# Designing an antibody Fv against an SDR family oxidoreductase

A protein surface that mixes lysines and carboxylates with a few aliphatic side chains poses an awkward problem: a binder must shield the nonpolar parts from water without stranding the charges beside them. The target here, an SDR family oxidoreductase from Bacillaceae (possibly a single domain of it), presented such a surface. All structures and binding effects below were inferred by computation, and none was observed experimentally.

Target sequence: MRVLVVGASGNVGTFVTKNLLKMGEQVVAAGTNVKRLQDMFVEKVDPVFFDLSKKETFNAALEEIDRVILMRPPHLG

Starting Fv: VH: QVKLVQSGAEVKKPGASVKVSCKASGYNFLSDYIAWVRQAPGQGLEWIGEIRPKKGKTNYAQKFQGRATMTADTSTSTVYMELSSLRSEDTAVYYCARRDFNGVRLTVWGQGTTVTVSS VL: DIQMTQSPSSLSASVGDRVTITCQASQDIDDYLNWYQQKPGKAPKLLIYYADILQSGVPSRFSGSGSGTDYTFTISSLQPEDIATYYCQQFSRLPYTFGGGTKVEIK

This is the structural model for those sequences.
């Protein structure tokens, strides 16, 4: 199953991503800093650029996705 | 049902190249990595590199950078590993293995291909 | 590269004994560590991944533990079919290096 994790580089997103990998899921790690996602997870996820304010990023990020997990951005109190 | 079948044994002279194939079946060939690992006689396992057939992304151990070349043929679900400028210390069994569950583990291995480099 | 120092290089034990093998990484690998079993003439077989998760179909006498740089593989009660060489492998950073192996024999 392919799971899109939005906010994967945050504290909760990192924990969620690692648990999904332990369960054997394929993870697409989505966020605005693709290099940080690559550095954090080193070839264990598919990192993708995704910005909730930019609809043009949605199609590529959602390609072949079965589930979406959306972490609330920290700046949205 | 997931299966990796490798090409047969090779005998080469120093300076030559060898190309080993690994045919995959029973899973999504495009999205998973195929890793290559070798084992010299009486010695341990050595990671060479990996390829993800989707877009042909490769990663090589520095020791093999410039000598190893991995390619994928998506129409036949086959990965190739070519090692050039062979030396006697390249004598080993070469394994391909599937990186399963987003690449955190090597769960399915090919049967191995013996490459002998003799001068 | 991350160096994986595995000990001991070989051991001999009786059926029923508890067997312990260790791997030490040259830097923190955040539990990205797998254990493999290789019987003579065969390809390796994954036993444990992410330091302590047992692969499906693997007997419960095999276990793993540890964190950071220090990891342990245990066979709680050695069986004759466990004669093999055991390897750790880190998946924290490329290249995904193996330990040197531990040959386990029955005395």
């Amino acid at each position: 199953m392919r799971v899109l994790v939005v906010g994967a580089s945050g504290n909760v997103g990192t924990f969620v991503t690692k648990n999904l990998l332990k369960m054997g899921e394929q993870v697409v790690a989505a966020g605005t800093n693709v290099k940080r996602l690559q550095d954090m997870f080193v070839e264990k996820v598919d990192p993708v650029f995704f910005d909730l304010s930019k609809k043009e990023t949605f199609n590529a990020a959602l390609e072949e996705i079965d589930r979406v997990i959306l972490m609330r951005p920290p700046h949205l109190g | 049902q997931v299966k990796l079948v490798q090409s047969g044994a090779e005998v080469k002279k120093p300076g030559a190249s060898v190309k080993v194939s690994c045919k995959a079946s029973g899973y999504n060939f495009l999205s998973d990595y195929i890793a290559w690992v070798r084992q010299a006689p009486g010695q341990g396992l050595e990671w060479i590199g990996e390829i993800r057939p989707k877009k042909g992304k490769t990663n090589y151990a520095q020791k093999f950078q410039g000598r190893a070349t991995m390619t994928a043929d998506t129409s036949t679900s086959t990965v190739y590993m070519e090692l050039s400028s062979l030396r006697s210390e390249d004598t080993a069994v070469y394994y391909c293995a599937r990186r399963d569950f987003n690449g955190v583990r090597l769960t399915v291995w090919g049967q191995g291909t013996t490459v002998t480099v003799s001068s | 590269d991350i160096q994986m120092t595995q000990s001991p290089s070989s051991l001999s034990a009786s059926v029923g004994d508890r067997v312990t093998i260790t791997c030490q990484a040259s830097q923190d690998i955040d539990d990205y560590l797998n254990w493999y079993q290789q019987k003579p003439g065969k390809a390796p077989k994954l036993l444990i991944y992410y330091a302590d998760i047992l692969q499906s179909g693997v007997p419960s006498r095999f276990s793993g533990s540890g964190s950071g740089t220090d990891y342990t593989f245990t066979i709680s009660s050695l069986q004759p079919e466990d004669i093999a060489t055991y390897y750790c492998q880190q998946f924290s950073r490329l290249p995904y290096t193996f330990g040197g192996g531990t040959k386990v024999e029955i005395k």

The prefixes H: and L: mark the binder's heavy and light chains, each numbered sequentially, and unprefixed residues belong to the target. The starting Fv, which could not be placed reliably on the target, served as the first lead.

## The heavy- and light-chain loops

In trial 1, H:p.Phe101Leu and H:p.Asn102Arg, taken as a pair, appeared to disfavor predicted binding. They traded an aromatic ring for an aliphatic chain and added a positive charge in CDR-H3. Neither version had a dependable pose, so contacts offered no explanation.

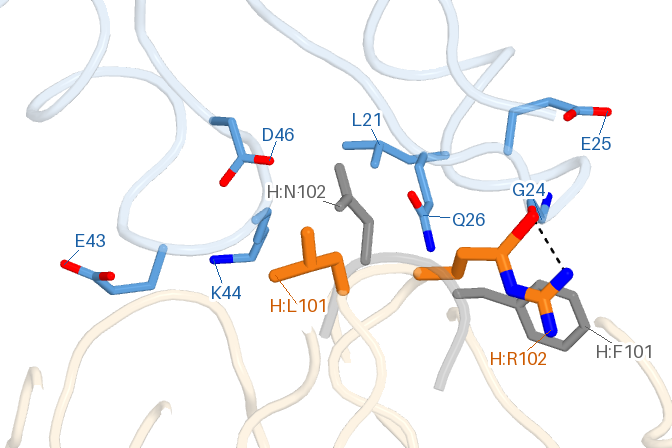
H:p.Phe101Leu and H:p.Asn102Arg with target Leu21, Gly24, Glu25, Gln26 and Lys44, showing old side chains in gray, new ones in orange and target residues in blue. Dashes in these pictures mark polar contacts in a single prediction; the discussion ignores those that don't recur across predictions.

In trial 2, H:p.Tyr33Arg, L:p.Asp30Tyr and L:p.Tyr50Val lowered predicted binding. The substitutions lay in CDR-H1, CDR-L1 and CDR-L2, respectively. Placement remained uncertain and the cause unknown, so the starting Fv was kept.

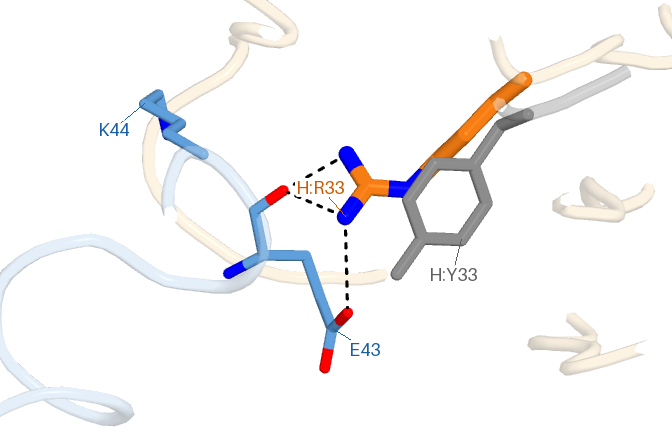
H:p.Tyr33Arg with target Glu43 and Lys44.

In trial 3, L:p.Tyr96Phe, compared with the current lead, produced tighter modelled binding. A credible pose emerged, with this CDR-L3 ring resting against Val42 in a target loop. Removing the hydroxyl probably suited that nonpolar neighbor. This variant became the lead.

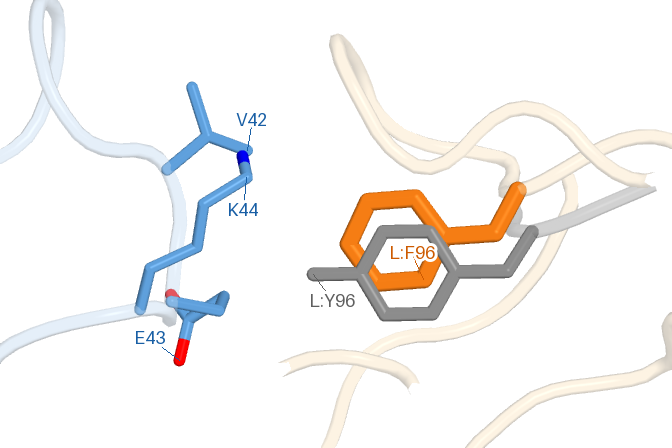
L:p.Tyr96Phe with target Val42, Glu43 and Lys44.

## CDR-H2 and the target's carboxylates

Taken on its own, H:p.Arg52Gly in trial 4 appeared to disfavor predicted binding. The arginine had formed a salt bridge with Asp46 on a target strand, which glycine could not replace. H:Phe101 also lost Val45, and H:Asn102 lost its hydrogen bond to the Glu25 backbone, suggesting that the bridge helped seat CDR-H3.

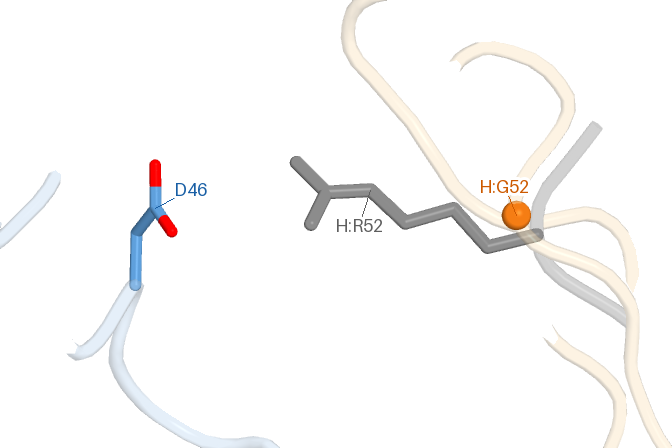
H:p.Arg52Gly with target Asp46.

In trial 5, H:p.Asn59Arg lowered predicted binding. The asparagine had only grazed Glu43, whereas arginine made a salt bridge to it. However, H:Phe101 lost Val45, and the new ion pair may have added little because H:Lys57 already paired with that carboxylate.

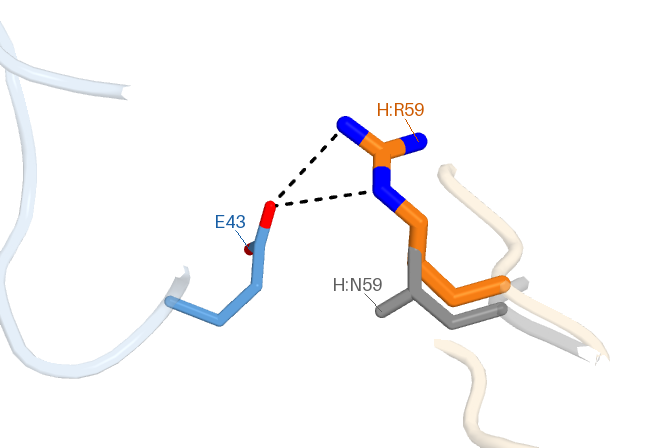
H:p.Asn59Arg with target Glu43.

## The helix edge and neighboring loops

In trial 6, L:p.Tyr32Glu, L:p.Tyr50Asp and L:p.Ile53Gln produced much looser modelled binding than the current lead. L:Tyr32 had lain against Lys18 and Lys44, L:Tyr50 against Leu21 and Lys22, and L:Ile53 against Lys22. With all three replaced, the pose became unreliable. Acids might seem natural partners for lysines, but covering their hydrocarbon stems probably mattered more.

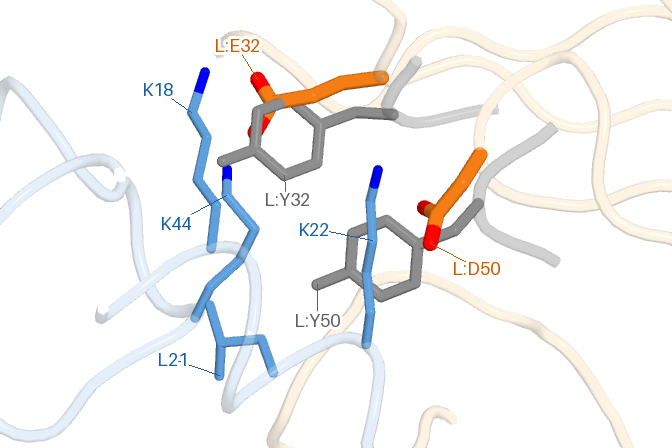
L:p.Tyr32Glu and L:p.Tyr50Asp with target Lys18, Leu21, Lys22 and Lys44.

Taken together, H:p.Lys57Arg and H:p.Asn102Ser in trial 7 appeared to favor predicted binding. H:Arg57 preserved the Glu43 salt bridge and added close packing, while H:Asn59 gained a hydrogen bond to Glu43. The smaller H:Ser102 gave up Glu25, kept the bond to the Gly24 backbone and nestled against Leu21. Although H:Lys54 now approached the like-charged Arg2, both substitutions were carried forward, their contributions unresolved.

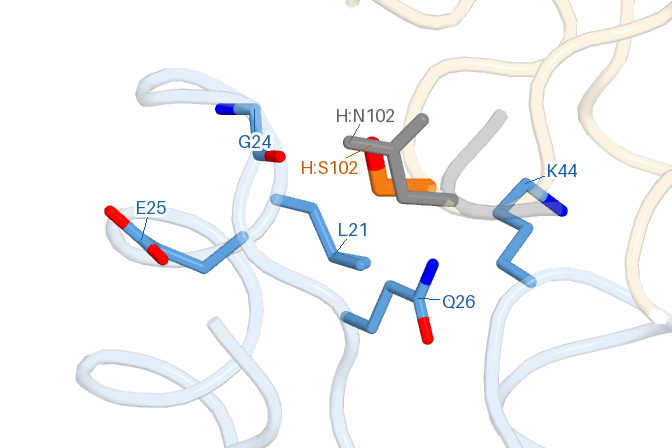
H:p.Asn102Ser with target Leu21, Gly24, Glu25, Gln26 and Lys44.

In trial 8, L:p.Asp31His and L:p.Leu94Phe sharply lowered predicted binding. The CDR-L1 histidine lost the aspartate's marginal contact with Lys18, while the CDR-L3 phenylalanine met Val42 and Glu43 just as leucine had. H:Asn59 lost its Glu43 hydrogen bond and H:Phe101 left Lys44. The larger ring may have crowded this loop, though it was not tested alone.

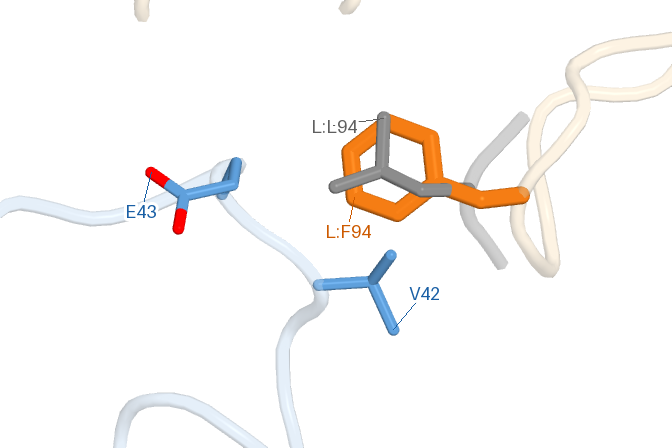
L:p.Leu94Phe with target Val42 and Glu43.

In trial 9, H:p.Val104Ala, L:p.Ile53Leu and L:p.Ser92Asp produced tighter modelled binding than the current lead. H:Ala104 gave up valine's contact with Lys44, and L:Leu53 still covered Lys22. L:Asp92 lost serine's backbone hydrogen bond to Lys44, only brushing it and Val42. H:Ser102 gained a bond to the Leu21 backbone, but the contacts did not clearly explain the improvement. All three substitutions entered the lead.

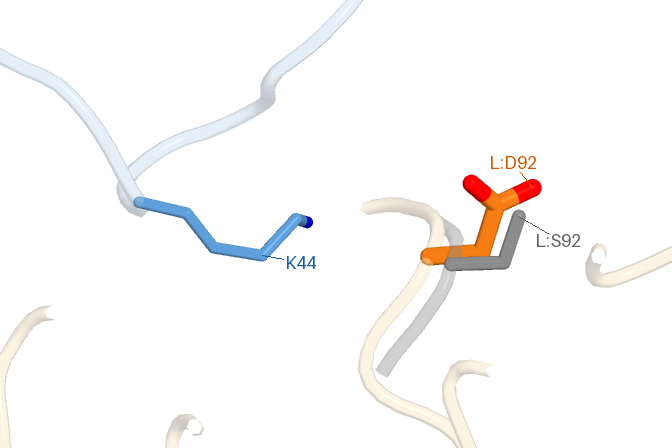
L:p.Ser92Asp with target Lys44.

Taken as a pair, H:p.Ser102Leu and L:p.Asp30Gly in trial 10 appeared to disfavor predicted binding strongly. Leucine, lacking a hydroxyl, lost the bond to Leu21 and touched only Gly24. Glycine kept a backbone hydrogen bond to Lys18 but forfeited the salt bridge. H:Phe101 also lost Gln26, and L:Arg93 lost its bond to the Asp39 backbone. Either substitution could have been responsible.

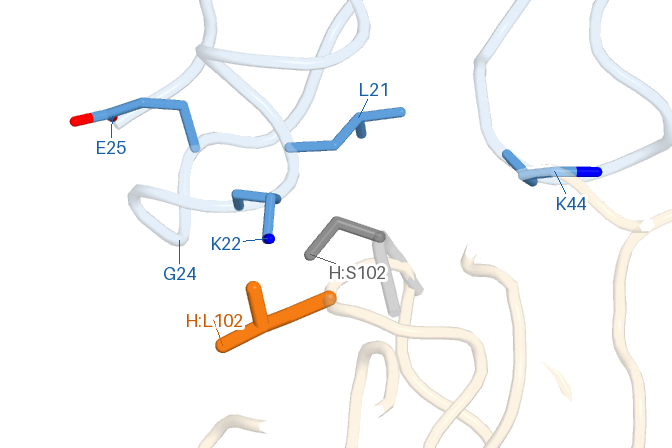
H:p.Ser102Leu with target Leu21, Lys22, Gly24, Glu25 and Lys44.

## Around Val42, Glu43 and Lys44

In trial 11, L:p.Phe96Asp lowered predicted binding. The ring's contact with Val42 vanished, aspartate found no lasting partner, and the hydrogen bonds from H:Asn59 to Glu43 and H:Ser102 to Leu21 were lost. Like the earlier tyrosine comparison, this suggested a preference for a nonpolar side chain beside the valine.

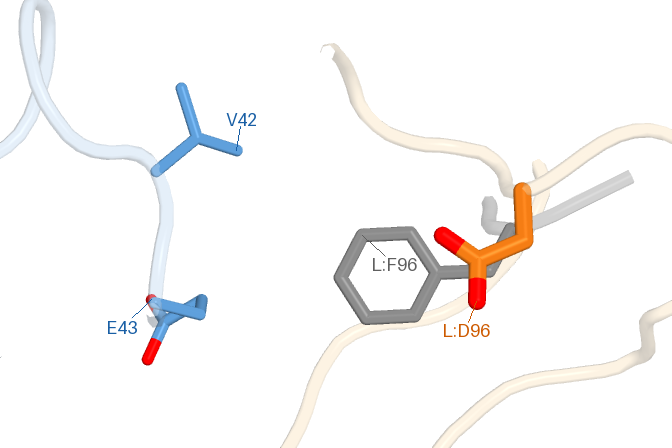
L:p.Phe96Asp with target Val42 and Glu43.

In trial 12, H:p.Arg57Gln, H:p.Arg99Phe and L:p.Phe91Leu produced much looser modelled binding than the current lead. H:Gln57 lost the Glu43 salt bridge, and H:Phe99 leaned on Glu43 in place of bonding to its backbone. L:Leu91 kept a backbone bond to Lys44 but lost the ring's packing. H:Tyr33 also stopped hydrogen-bonding to Glu43, so new nonpolar contacts probably failed to repay that residue's lost polar partners.

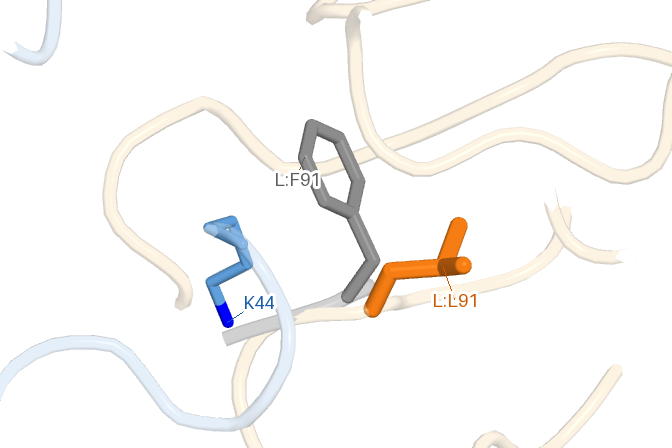
L:p.Phe91Leu with target Lys44.

Taken together, H:p.Ser102Trp, L:p.Tyr32Phe and L:p.Asp92Glu in trial 13 appeared to disfavor predicted binding strongly. The tryptophan lay against Gln26, abandoning Leu21 and Gly24, while H:Phe101 lost Gln26 and Lys44. L:Phe32 retained both lysine contacts, and L:Glu92 made a backbone bond to Lys44. Excess bulk in CDR-H3 was a plausible but unisolated cause.

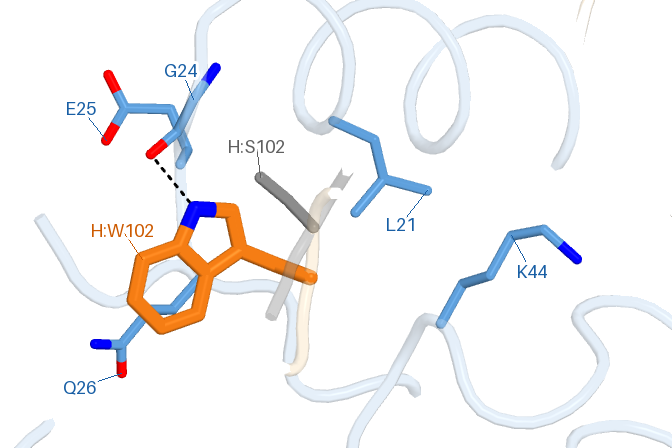
H:p.Ser102Trp with target Leu21, Gly24, Glu25, Gln26 and Lys44.

In trial 14, H:p.Arg99Lys lowered predicted binding. Lysine conserved the CDR-H3 charge but merely skimmed Glu43, losing the hydrogen bond to its backbone. H:Ser102 also lost its Leu21 bond. Arginine's reach and guanidinium geometry seemed to provide something that charge alone could not.

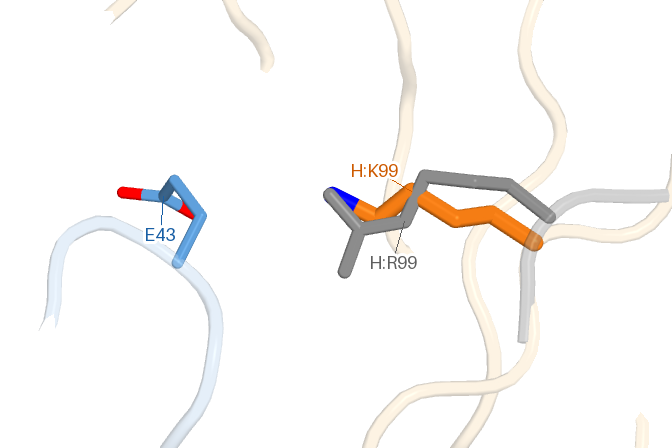
H:p.Arg99Lys with target Glu43.

In trial 15, H:p.Glu50Tyr produced much looser modelled binding than the current lead. The CDR-H2 glutamate had sat near the like-charged Glu43, and tyrosine replaced that apparent repulsion with a hydrogen bond and packing. Yet H:Asn59 lost both its Glu43 interactions, and H:Phe101 lost Lys44. The ring may have disrupted a network worth more than its own contacts.

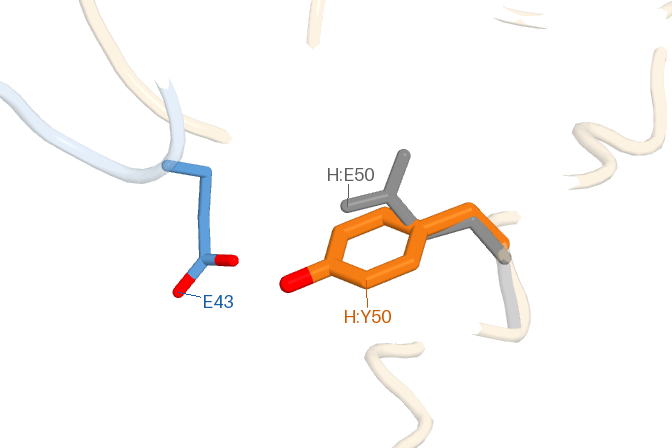
H:p.Glu50Tyr with target Glu43.

Taken together, H:p.Asn59Asp, L:p.Leu53His and L:p.Phe96Val in trial 16 appeared to disfavor predicted binding strongly. H:Asp59 put a negative charge beside Glu43 where a hydrogen bond had been, L:His53 swapped packing against Lys22 for a bond to its backbone, and the shorter L:Val96 lost Val42. The Fv shifted, pulling H:Ser102 off Leu21 and Gly24. New contacts with Gln26 and Glu64 apparently did not compensate.

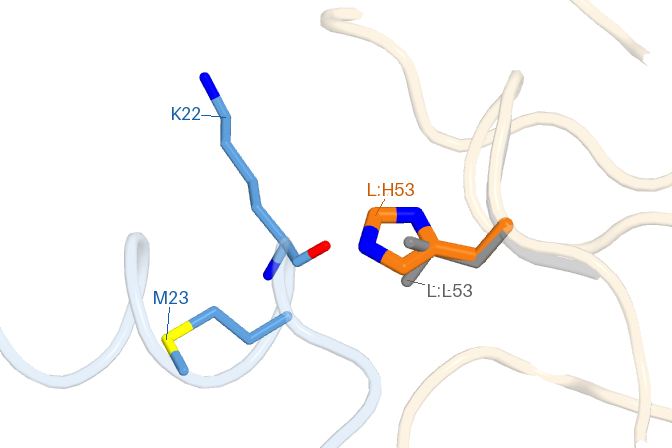
L:p.Leu53His with target Lys22 and Met23, the old binder superimposed on the new pose.

In trial 17, H:p.Arg99Tyr sharply lowered predicted binding. Tyrosine lost the bond to the Glu43 backbone and kept no consistent target contact, while H:Ser102 parted from Leu21. Together with the lysine and phenylalanine variants, this pointed to a specific need for arginine.

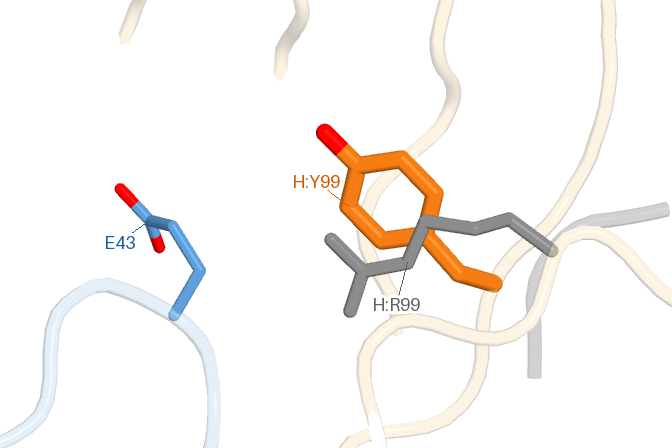
H:p.Arg99Tyr with target Glu43.

In trial 18, H:p.Asn59Arg and L:p.Arg93Lys produced modelled binding roughly equivalent to that of the current lead, which was retained. H:Arg59 exchanged the Glu43 hydrogen bond for a salt bridge. L:Lys93 still bonded to the Asp39 backbone but lost Val42, and L:Leu94 lost Glu43. As in trial 5, the extra ion pair came with no net gain.

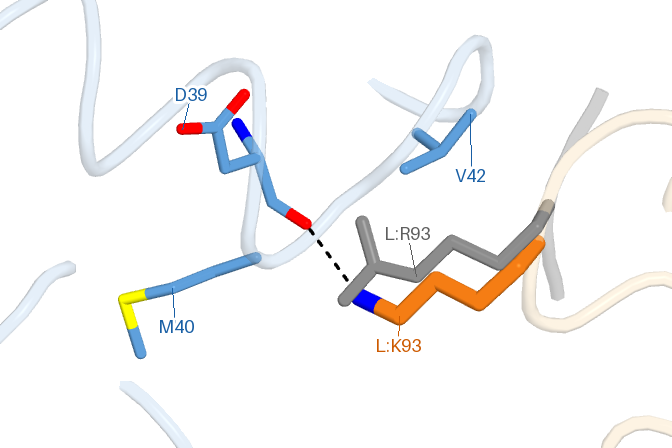
L:p.Arg93Lys with target Asp39, Met40 and Val42.

## The interface as a whole

The best design was the lead from trial 9, carrying H:p.Lys57Arg, H:p.Asn102Ser, H:p.Val104Ala, L:p.Ile53Leu, L:p.Ser92Asp and L:p.Tyr96Phe. It was predicted to bind far better than the starting Fv, with moderate confidence in the modelled interface.

Final Fv: VH: QVKLVQSGAEVKKPGASVKVSCKASGYNFLSDYIAWVRQAPGQGLEWIGEIRPKKGRTNYAQKFQGRATMTADTSTSTVYMELSSLRSEDTAVYYCARRDFSGARLTVWGQGTTVTVSS VL: DIQMTQSPSSLSASVGDRVTITCQASQDIDDYLNWYQQKPGKAPKLLIYYADLLQSGVPSRFSGSGSGTDYTFTISSLQPEDIATYYCQQFDRLPFTFGGGTKVEIK

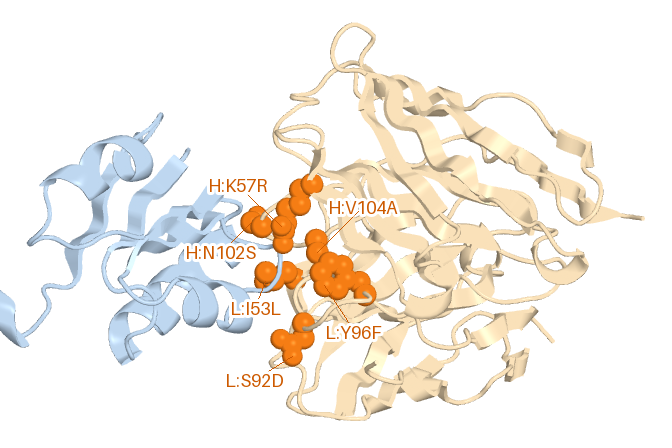
The final complex, with the target pale blue, the binder pale orange and side chains that differ from the start as orange spheres.

The predictions favored a nonpolar ring at L:96 against Val42 and a polar network around Glu43, with H:Arg99 bonding to its backbone and H:Tyr33, H:Arg57 and H:Asn59 meeting its side chain. Beside that loop, they favored H:Arg52 paired with Asp46, while H:Phe101 spanned Gln26 and Lys44 through Asp46.

Evidence for the remaining positions came from combined substitutions and was less certain. It favored a small hydrogen-bond donor at H:102 beside Leu21 and Gly24, an acid at L:30 facing Lys18, and aromatic or aliphatic cover from L:Tyr32, L:Tyr50, L:Leu53 and L:Phe91 over the target's lysines.

The predictions argued against charge at L:96, replacing H:Arg52 or H:Arg99, and trading the light-chain tyrosines for acids. They also disfavored added bulk at H:50 and, more tentatively, at H:102 and L:94. Around Glu43, they favored preserving the existing network over adding another salt bridge or hydrogen bond at its expense.